# Side-chain swaps in a minibinder against CdiIo1

The target is CdiIo1, from Pseudomonas.

Target sequence: MNSSCQHVLCGLVDFSKKLPDNVVKVKKGMTFFVERSALYSLSILKLLFFVSVNSSAKKIFFCFLVAQKNKFEISSVYEVDLLEINFTEIENRLCALYEKHVLVGEVGRIVAFSDMVSWVLYEEVLEELGVLVMLDETKSVYSNFDFGEFVSREFMMEQADLGLYRKEYVDKLISNY

Starting binder sequence: STKQEIKDLLLDYFGPDAEVYVAENDEGMAAYYVQKKGDIYRLIVPADIDVEDVDLSKIELIDRNR

Folding the sequences together gives this model.
Amino acid sequence: MNSSCQHVLCGLVDFSKKLPDNVVKVKKGMTFFVERSALYSLSILKLLFFVSVNSSAKKIFFCFLVAQKNKFEISSVYEVDLLEINFTEIENRLCALYEKHVLVGEVGRIVAFSDMVSWVLYEEVLEELGVLVMLDETKSVYSNFDFGEFVSREFMMEQADLGLYRKEYVDKLISNY
Amino acid sequence: STKQEIKDLLLDYFGPDAEVYVAENDEGMAAYYVQKKGDIYRLIVPADIDVEDVDLSKIELIDRNR
């Protein structure tokens, strides 16, 4: 299991890079930004679930990666079967894994994807920032989704203008994503 | 029956404001998910089930809008 995830991960992410650089390798479609972690948002998790089902995925993988600068090593993988979804259990399990591995400094990056790879979630723990890249074929799924859970480009630019976010970082992030 | 026939049955049952998705496993089972007004329902059936054999009383609410 971990070895097959390792091969997929190397195809999805350039681990020699960090945000705001172009870390995610997948072809651009729509890009969304998440502050702190998507694992804290049930509505984002439901979006990822429905996009995955619509693209005929069978599983979603949440990969917790050891904190290292230029390499990756998988600390743990949480696999969700899309036929056996219990959102409360998934939310509780993800929060527990986050507390167990991320808050103690063991994990530096989180990468999630479906087995059909119609989207990739890439998060950097220390930056408390993630990007969700969705391929163009997933655009039709979003009816009724409330995008207020994501951080808008306008909001980030406004916060940077006020000196609350790093201006150079935000400019580069928006340019690259 | 086709997956679209079963999706259409569920749309008729839940109404036009519902969204229906289907997941299928390698063991020949399918799960049909319905989202309506934030609630999520699930119906698990054999992937090759005929629409006439679908038992709508087996639909389960799996997540309530919070």
């Amino acid at each position: 299991m971990n070895s097959s995830c390792q091969h997929v991960l190397c195809g999805l992410v350039d681990f020699s890079k960090k945000l705001p650089d172009n870390v995610v390798k997948v072809k651009k479609g729509m890009t969304f930004f998440v502050e702190r972690s998507a694992l804290y948002s049930l509505s984002i998790l439901k979006l990822l679930f429905f996009v995955s089902v619509n693209s005929s995925a069978k599983k979603i993988f949440f990969c917790f990666l050891v904190a290292q600068k230029n390499k990756f090593e998988i600390s743990s993988v949480y696999e969700v079967d899309l036929l056996e979804i219990n959102f409360t259990e998934i939310e509780n399990r993800l929060c527990a894994l986050y507390e167990k591995h991320v808050l103690v400094g063991e994990v530096g990056r989180i990468v999630a994807f479906s087995d059909m790879v119609s989207w990739v979630l890439y998060e950097e723990v220390l930056e408390e920032l993630g990007v969700l890249v969705m391929l163009d074929e997933t655009k039709s799924v979003y009816s009724n989704f409330d995008f207020g859970e994501f951080v808008s480009r306008e909001f980030m630019m406004e916060q940077a203008d006020l000196g609350l976010y790093r201006k150079e970082y935000v400019d580069k992030l928006i340019s690259n994503y | 029956s086709t997956k679209q026939e079963i999706k259409d049955l569920l749309l008729d049952y839940f109404g036009p404001d519902a969204e229906v998705y289907v997941a299928e496993n390698d063991e020949g089972m399918a799960a049909y998910y319905v989202q309506k007004k934030g609630d999520i329902y699930r119906l698990i059936v054999p992937a090759d089930i005929d629409v006439e054999d679908v038992d709508l009383s087996k639909i389960e609410l799996i997540d309530r809008n919070r």

All structures and binding effects described here are computed, not measured.

## The binder's sheet and its edges

Step 1 combines p.Gln35Met and p.Ile44Arg, and is predicted to improve binding. In the binder's second strand, Gln35 lies against target Phe50; Met35 keeps that contact and also reaches target Phe145. In the third strand, Ile44 only grazes target Leu83, whereas Arg44 forms a salt bridge with target Glu84. A flexible nonpolar chain suits aromatic rings and a positive charge suits a carboxylate, so either swap could be responsible. Both are carried forward.

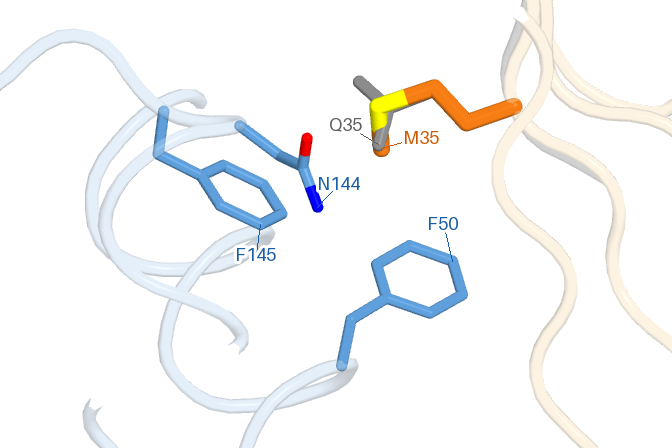
The p.Gln35Met site with target Phe50, Asn144 and Phe145, showing the old side chain in gray, the new one in orange and target residues in blue. In every panel, a dashed line is a polar contact in that particular model; the text follows the consensus of the predictions, so the two can differ.

Step 2, p.Asn25Trp with p.Ala31Met, comes out behind the best design so far in the prediction. Binder Asn25 and Ala31, on neighboring strands, both rest on target Leu83. The variant has no reliable pose, so its contacts are unknown. Larger side chains may crowd the leucine, and neither is kept.

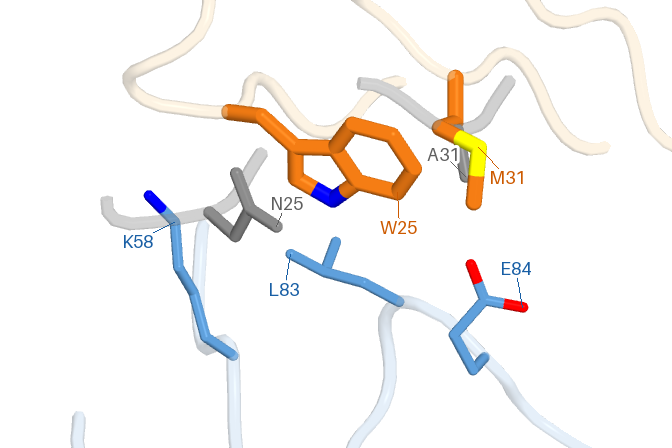
The swaps p.Asn25Trp and p.Ala31Met beside target Lys58, Leu83 and Glu84.

In step 3, p.Asp63Phe is predicted to impair binding greatly. Asp63, in the binder's fourth strand, forms a salt bridge with target Lys46 and lies against target Phe87. With phenylalanine, the binder cannot be placed with confidence. Losing the acid near a lysine, adding a bulky ring, or both could explain this. Asp63 stays.

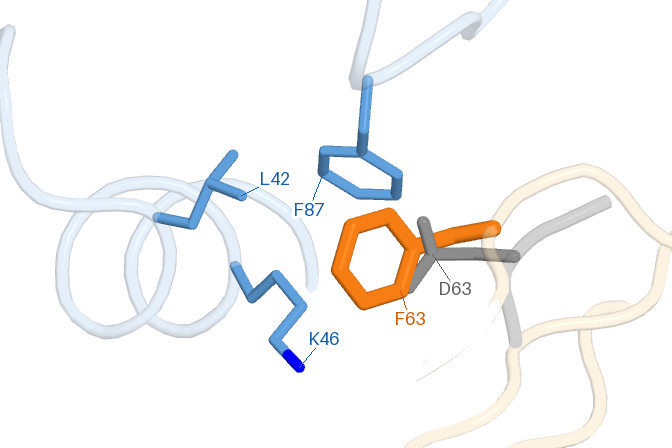
The p.Asp63Phe site with target Leu42, Lys46 and Phe87.

Step 4 pairs p.Asp26Glu with p.Met29Ile and is predicted to impair binding. Binder Asp26 makes a salt bridge from a loop to target Lys58, while Met29, in the second strand, brushes target Leu83. The variant's pose is uncertain. Glutamate keeps the charge but shifts it outward, and isoleucine adds branching near the backbone; their effects cannot be separated. Both are dropped.

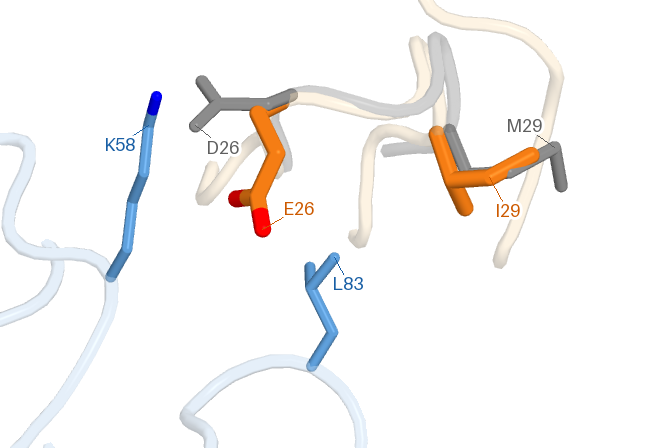
The swaps p.Asp26Glu and p.Met29Ile near target Lys58 and Leu83.

With p.Tyr21Lys and p.Ala31Gly, step 5 comes out behind in the prediction. Tyr21, in the binder's first strand, covers target Phe50, Val53, Asn54 and Val141 and hydrogen-bonds to Asn144; binder Ala31 meets target Leu83. No dependable pose emerges for the variant. Lysine is probably a poor substitute for a ring on this largely nonpolar surface, while glycine removes a methyl group and may loosen the strand. The pair is discarded.

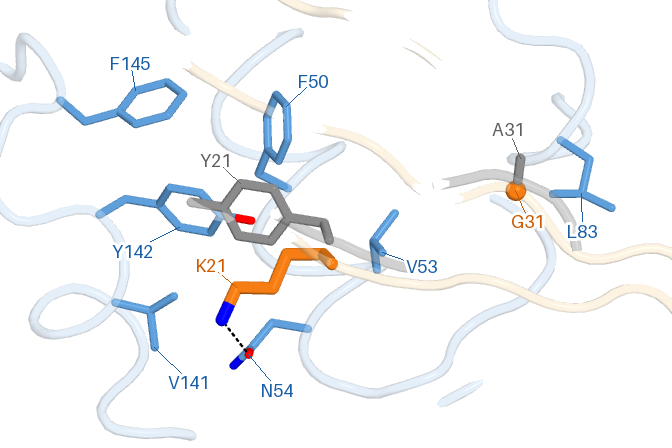
The swaps p.Tyr21Lys and p.Ala31Gly with target residues including Phe50, Val53, Asn54, Leu83 and Val141.

Step 6 introduces p.Ala23Tyr and p.Arg66Met, which are predicted to impair binding severely. Binder Ala23 fits against target Val53 and Leu82, and the terminal Arg66 makes only glancing contact with target Leu42. The model cannot settle on a placement for the variant. Tyrosine may be too large for the alanine's space, though the lost arginine could also matter. Neither swap is retained.

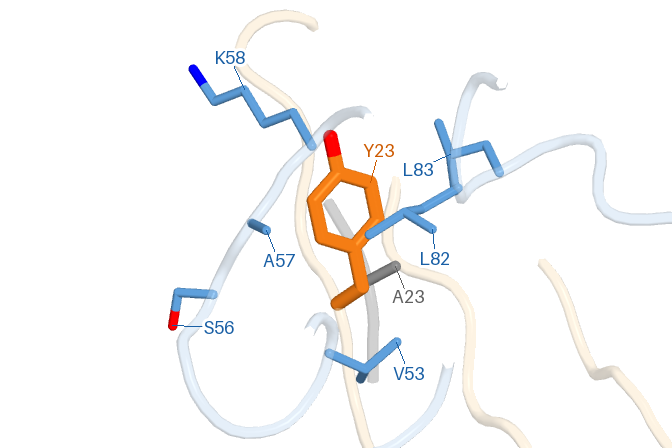
The p.Ala23Tyr site among target residues including Val53, Ser56, Leu82 and Leu83.

## Around target Lys46 and Phe87

Step 7, p.Val45Ala with p.Asp63Glu, comes out ahead in the prediction. Binder position 45, in the third strand, has no consistent target contact before or after. Glu63 lies against target Lys46 and Phe87 without the aspartate's salt bridge, and binder Arg66 now rests on target Leu42. The longer acid may fit this edge better, but this step alone cannot assign the credit. Both swaps join the best design so far.

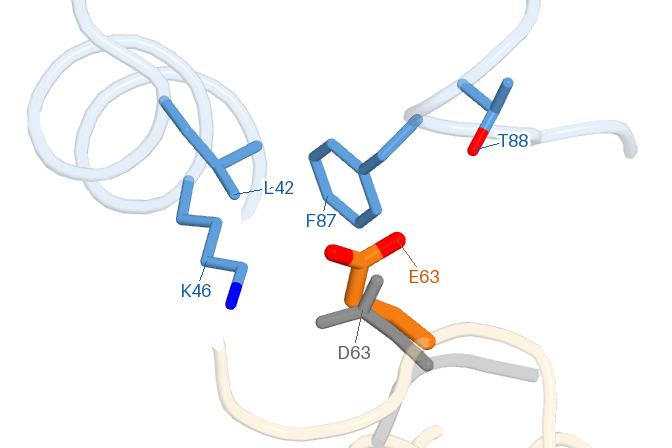
The p.Asp63Glu site with target Leu42, Lys46, Phe87 and Thr88.

## Around target Ser56 and Leu83

In step 8, p.Glu24Trp is predicted to improve binding. Glu24, in the binder's first strand, only skims target Lys58 and Leu83, while Trp24 lays its ring against target Ser56. Binder Ala23 picks up contact with target Leu82, and binder Tyr33 and Arg44 gain hydrogen bonds to the backbone of target Ile85 and Leu83, respectively. The broad ring may help seat the whole sheet. Trp24 is kept.

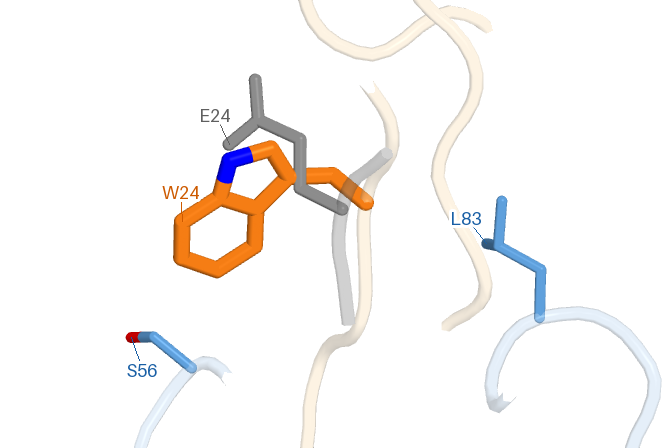
The p.Glu24Trp site with target Ser56 and Leu83.

Step 9, p.Asn25Ser, comes out far behind in the prediction. Binder Asn25 sits against target Leu83, but the shorter serine hardly reaches Leu83 or Lys58. Binder Arg44 also loses its hydrogen bond to the Leu83 backbone. Together with step 2, this suggests that the position favors a side chain of intermediate size, so Asn25 remains.

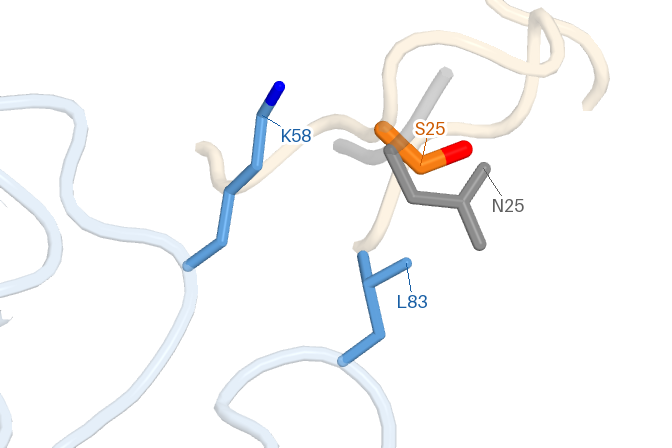
The p.Asn25Ser site with target Lys58 and Leu83.

The swap in step 10, p.Met29Glu, is predicted to improve binding. Both the old and new side chains merely brush target Leu83, and binder Glu19 loses a hydrogen bond to target Asn144. These contacts do not explain the gain. Glu29 is carried forward.

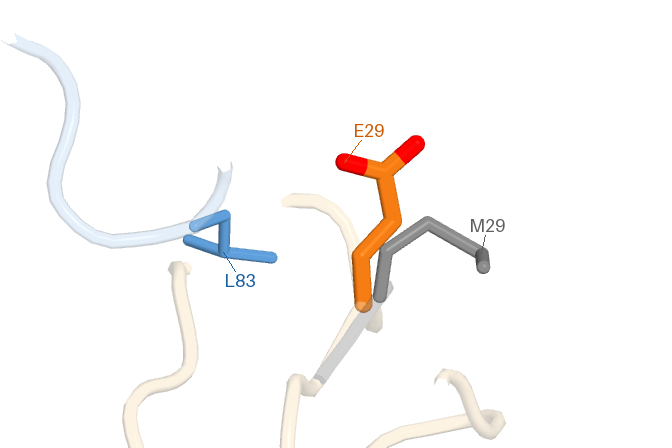
The p.Met29Glu site beside target Leu83.

## The binder's helix and central strand

Step 11, p.Ile6Leu, leaves predicted binding about the same. Position 6 lies in the binder's helix, where neither of these similar nonpolar residues makes lasting contact with the target. Ile6 stays.

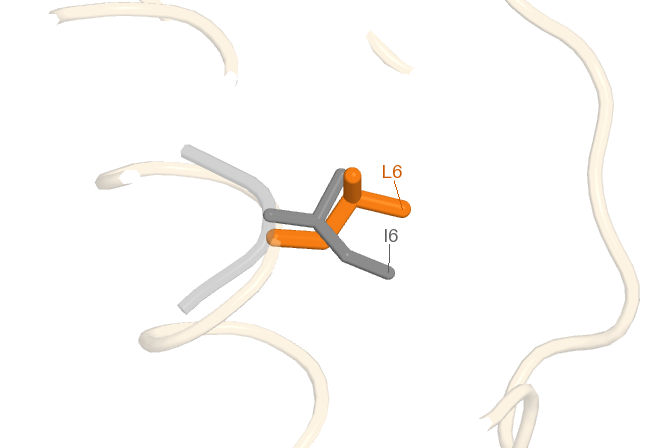
The p.Ile6Leu site, with no target residue close enough to draw.

Step 12 repeats p.Ile6Leu alongside p.Tyr13Phe and comes out roughly level in the prediction. Binder position 13, also in the helix, has no stable target contact with or without its hydroxyl, and position 6 again has none. The best design so far is unchanged.

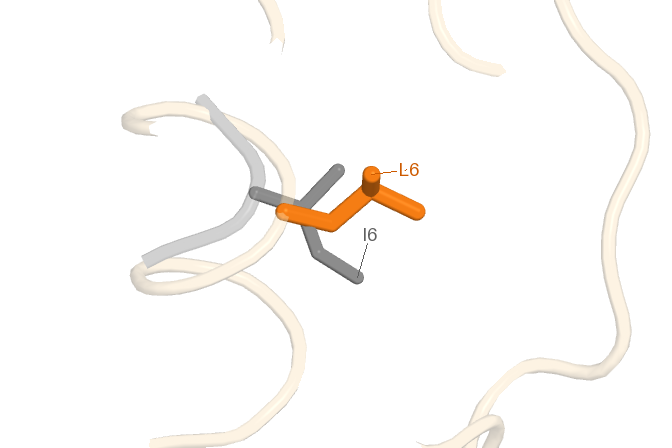
The p.Ile6Leu site in step 12, with no target residue near enough to show.

In step 13, p.Tyr33Glu is predicted to impair binding sharply. Tyr33, in the binder's second strand, lies against target Phe50 and Ile85 and hydrogen-bonds to the backbone of Leu82, Leu83 and Ile85. The glutamate variant yields no trustworthy pose. Tyrosine offers a nonpolar ring tipped with a hydrogen-bond donor, and a carboxylate supplies neither, which probably accounts for the loss. Tyr33 is retained.

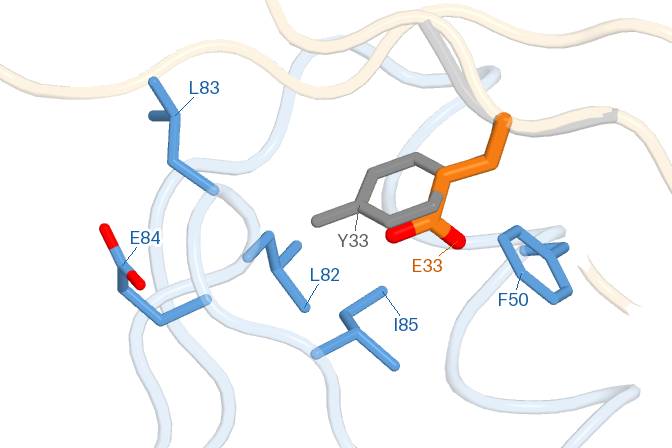
The p.Tyr33Glu variant laid onto the earlier design's pose, with target Phe50, Leu82, Leu83, Glu84 and Ile85.

Step 14 combines p.Lys7Ile and p.Tyr13Phe, with little change in predicted binding. Neither position in the binder's helix engages the target steadily, before or after, so their more nonpolar side chains apparently have nothing to gain there. They are not adopted.

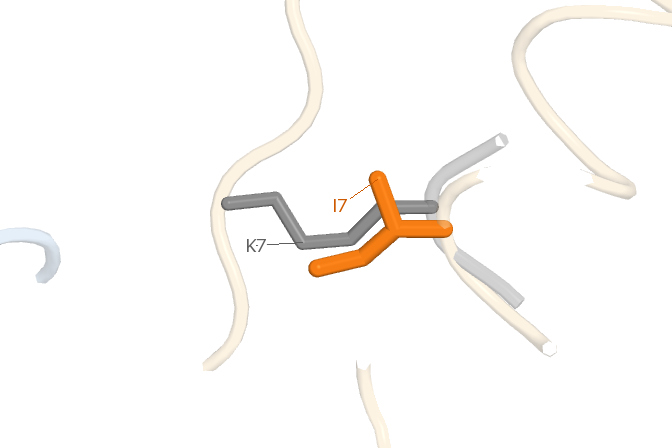
The p.Lys7Ile site, with no target residue within drawing range.

## The binder's fourth strand

Step 15, the reversion p.Glu63Asp, comes out far behind in the prediction. By now binder Glu63 only lightly touches target Leu42, Phe87 and Thr88, whereas Asp63 restores the salt bridge to target Lys46 and closer contact with Phe87. Binder Glu19 also regains its hydrogen bond to target Asn144. However, binder Trp24 loses contact with target Ser56, and binder Arg66 loses a salt bridge to target Glu91.

The shorter acid may secure its local contacts at the expense of the fit elsewhere. This single swap shows that the prediction prefers glutamate in this background, and Glu63 stays.

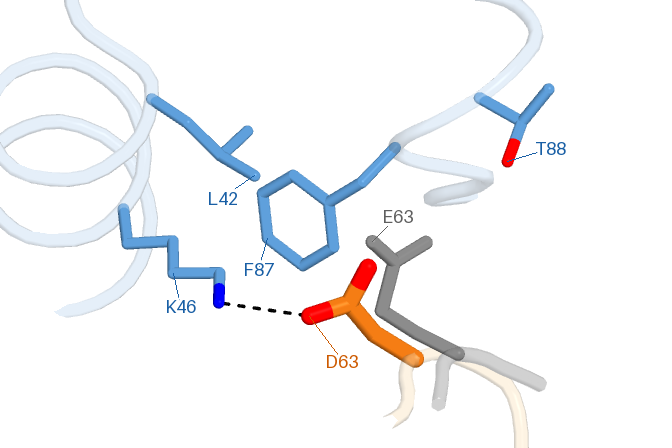
The p.Glu63Asp site with target Leu42, Lys46, Phe87 and Thr88.

## The backbone of target Leu82 to Ile85

Step 16, p.Tyr33Leu with p.Arg42Trp, is predicted to impair binding greatly. Binder Tyr33 and the third-strand Arg42 both hydrogen-bond to the backbone of this target loop, Arg42 at Ile85. The variant adopts a different pose, with Leu33 against target Phe49, Phe50 and Val53, and Trp42 against target Phe50 and Asn54. The new nonpolar contacts apparently do not make up for the lost backbone bonds, although neither swap is tested alone. Both are dropped.

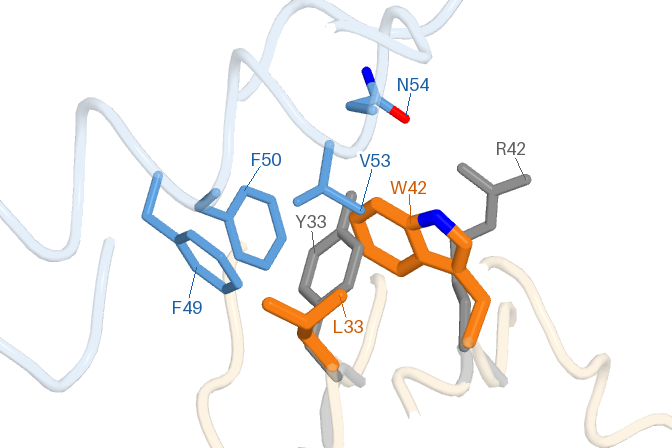
The swaps p.Tyr33Leu and p.Arg42Trp, with the old binder laid onto the new pose beside target Phe49, Phe50, Val53 and Asn54.

## The design and the target's preferences

The best design overall comes from step 10 and carries p.Glu24Trp, p.Met29Glu, p.Gln35Met, p.Ile44Arg, p.Val45Ala and p.Asp63Glu. It comes out far ahead of the starting binder in the prediction, with a confidently modelled interface.

Final binder sequence: STKQEIKDLLLDYFGPDAEVYVAWNDEGEAAYYVMKKGDIYRLRAPADIDVEDVDLSKIELIERNR

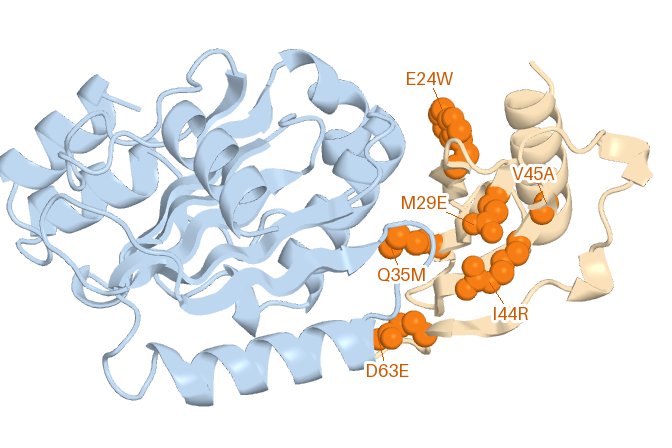
The whole final complex, with the target in pale blue, the binder in pale orange and side chains that differ from the start as orange spheres.

The predictions favor aromatic and nonpolar side chains over the target surface around Phe50, supplied by binder Tyr21, Tyr33, Met35 and the never-varied Ile40. They also favor hydrogen-bond donors facing the backbone of target Leu82 to Ile85, supplied by binder Tyr33, Arg42 and Arg44. Close to target Val53, Leu82 and Leu83, the favored designs keep compact binder residues: Ala23, Asn25 and Ala31.

At the edges, the predictions favor a broad ring at binder position 24, against target Ser56, and glutamate at binder positions 29 and 63. Binder Arg44 and Arg66 complement target Glu84 and Glu91.

The predictions argue against replacing binder Tyr33, shrinking Asn25 to serine, or putting phenylalanine or aspartate at position 63. Paired swaps also suggest avoiding bulk at binder positions 23, 25 and 31, and lysine at 21. The helix swaps tried make little predicted difference, and a salt bridge is best judged by its modelled effect on the whole interface.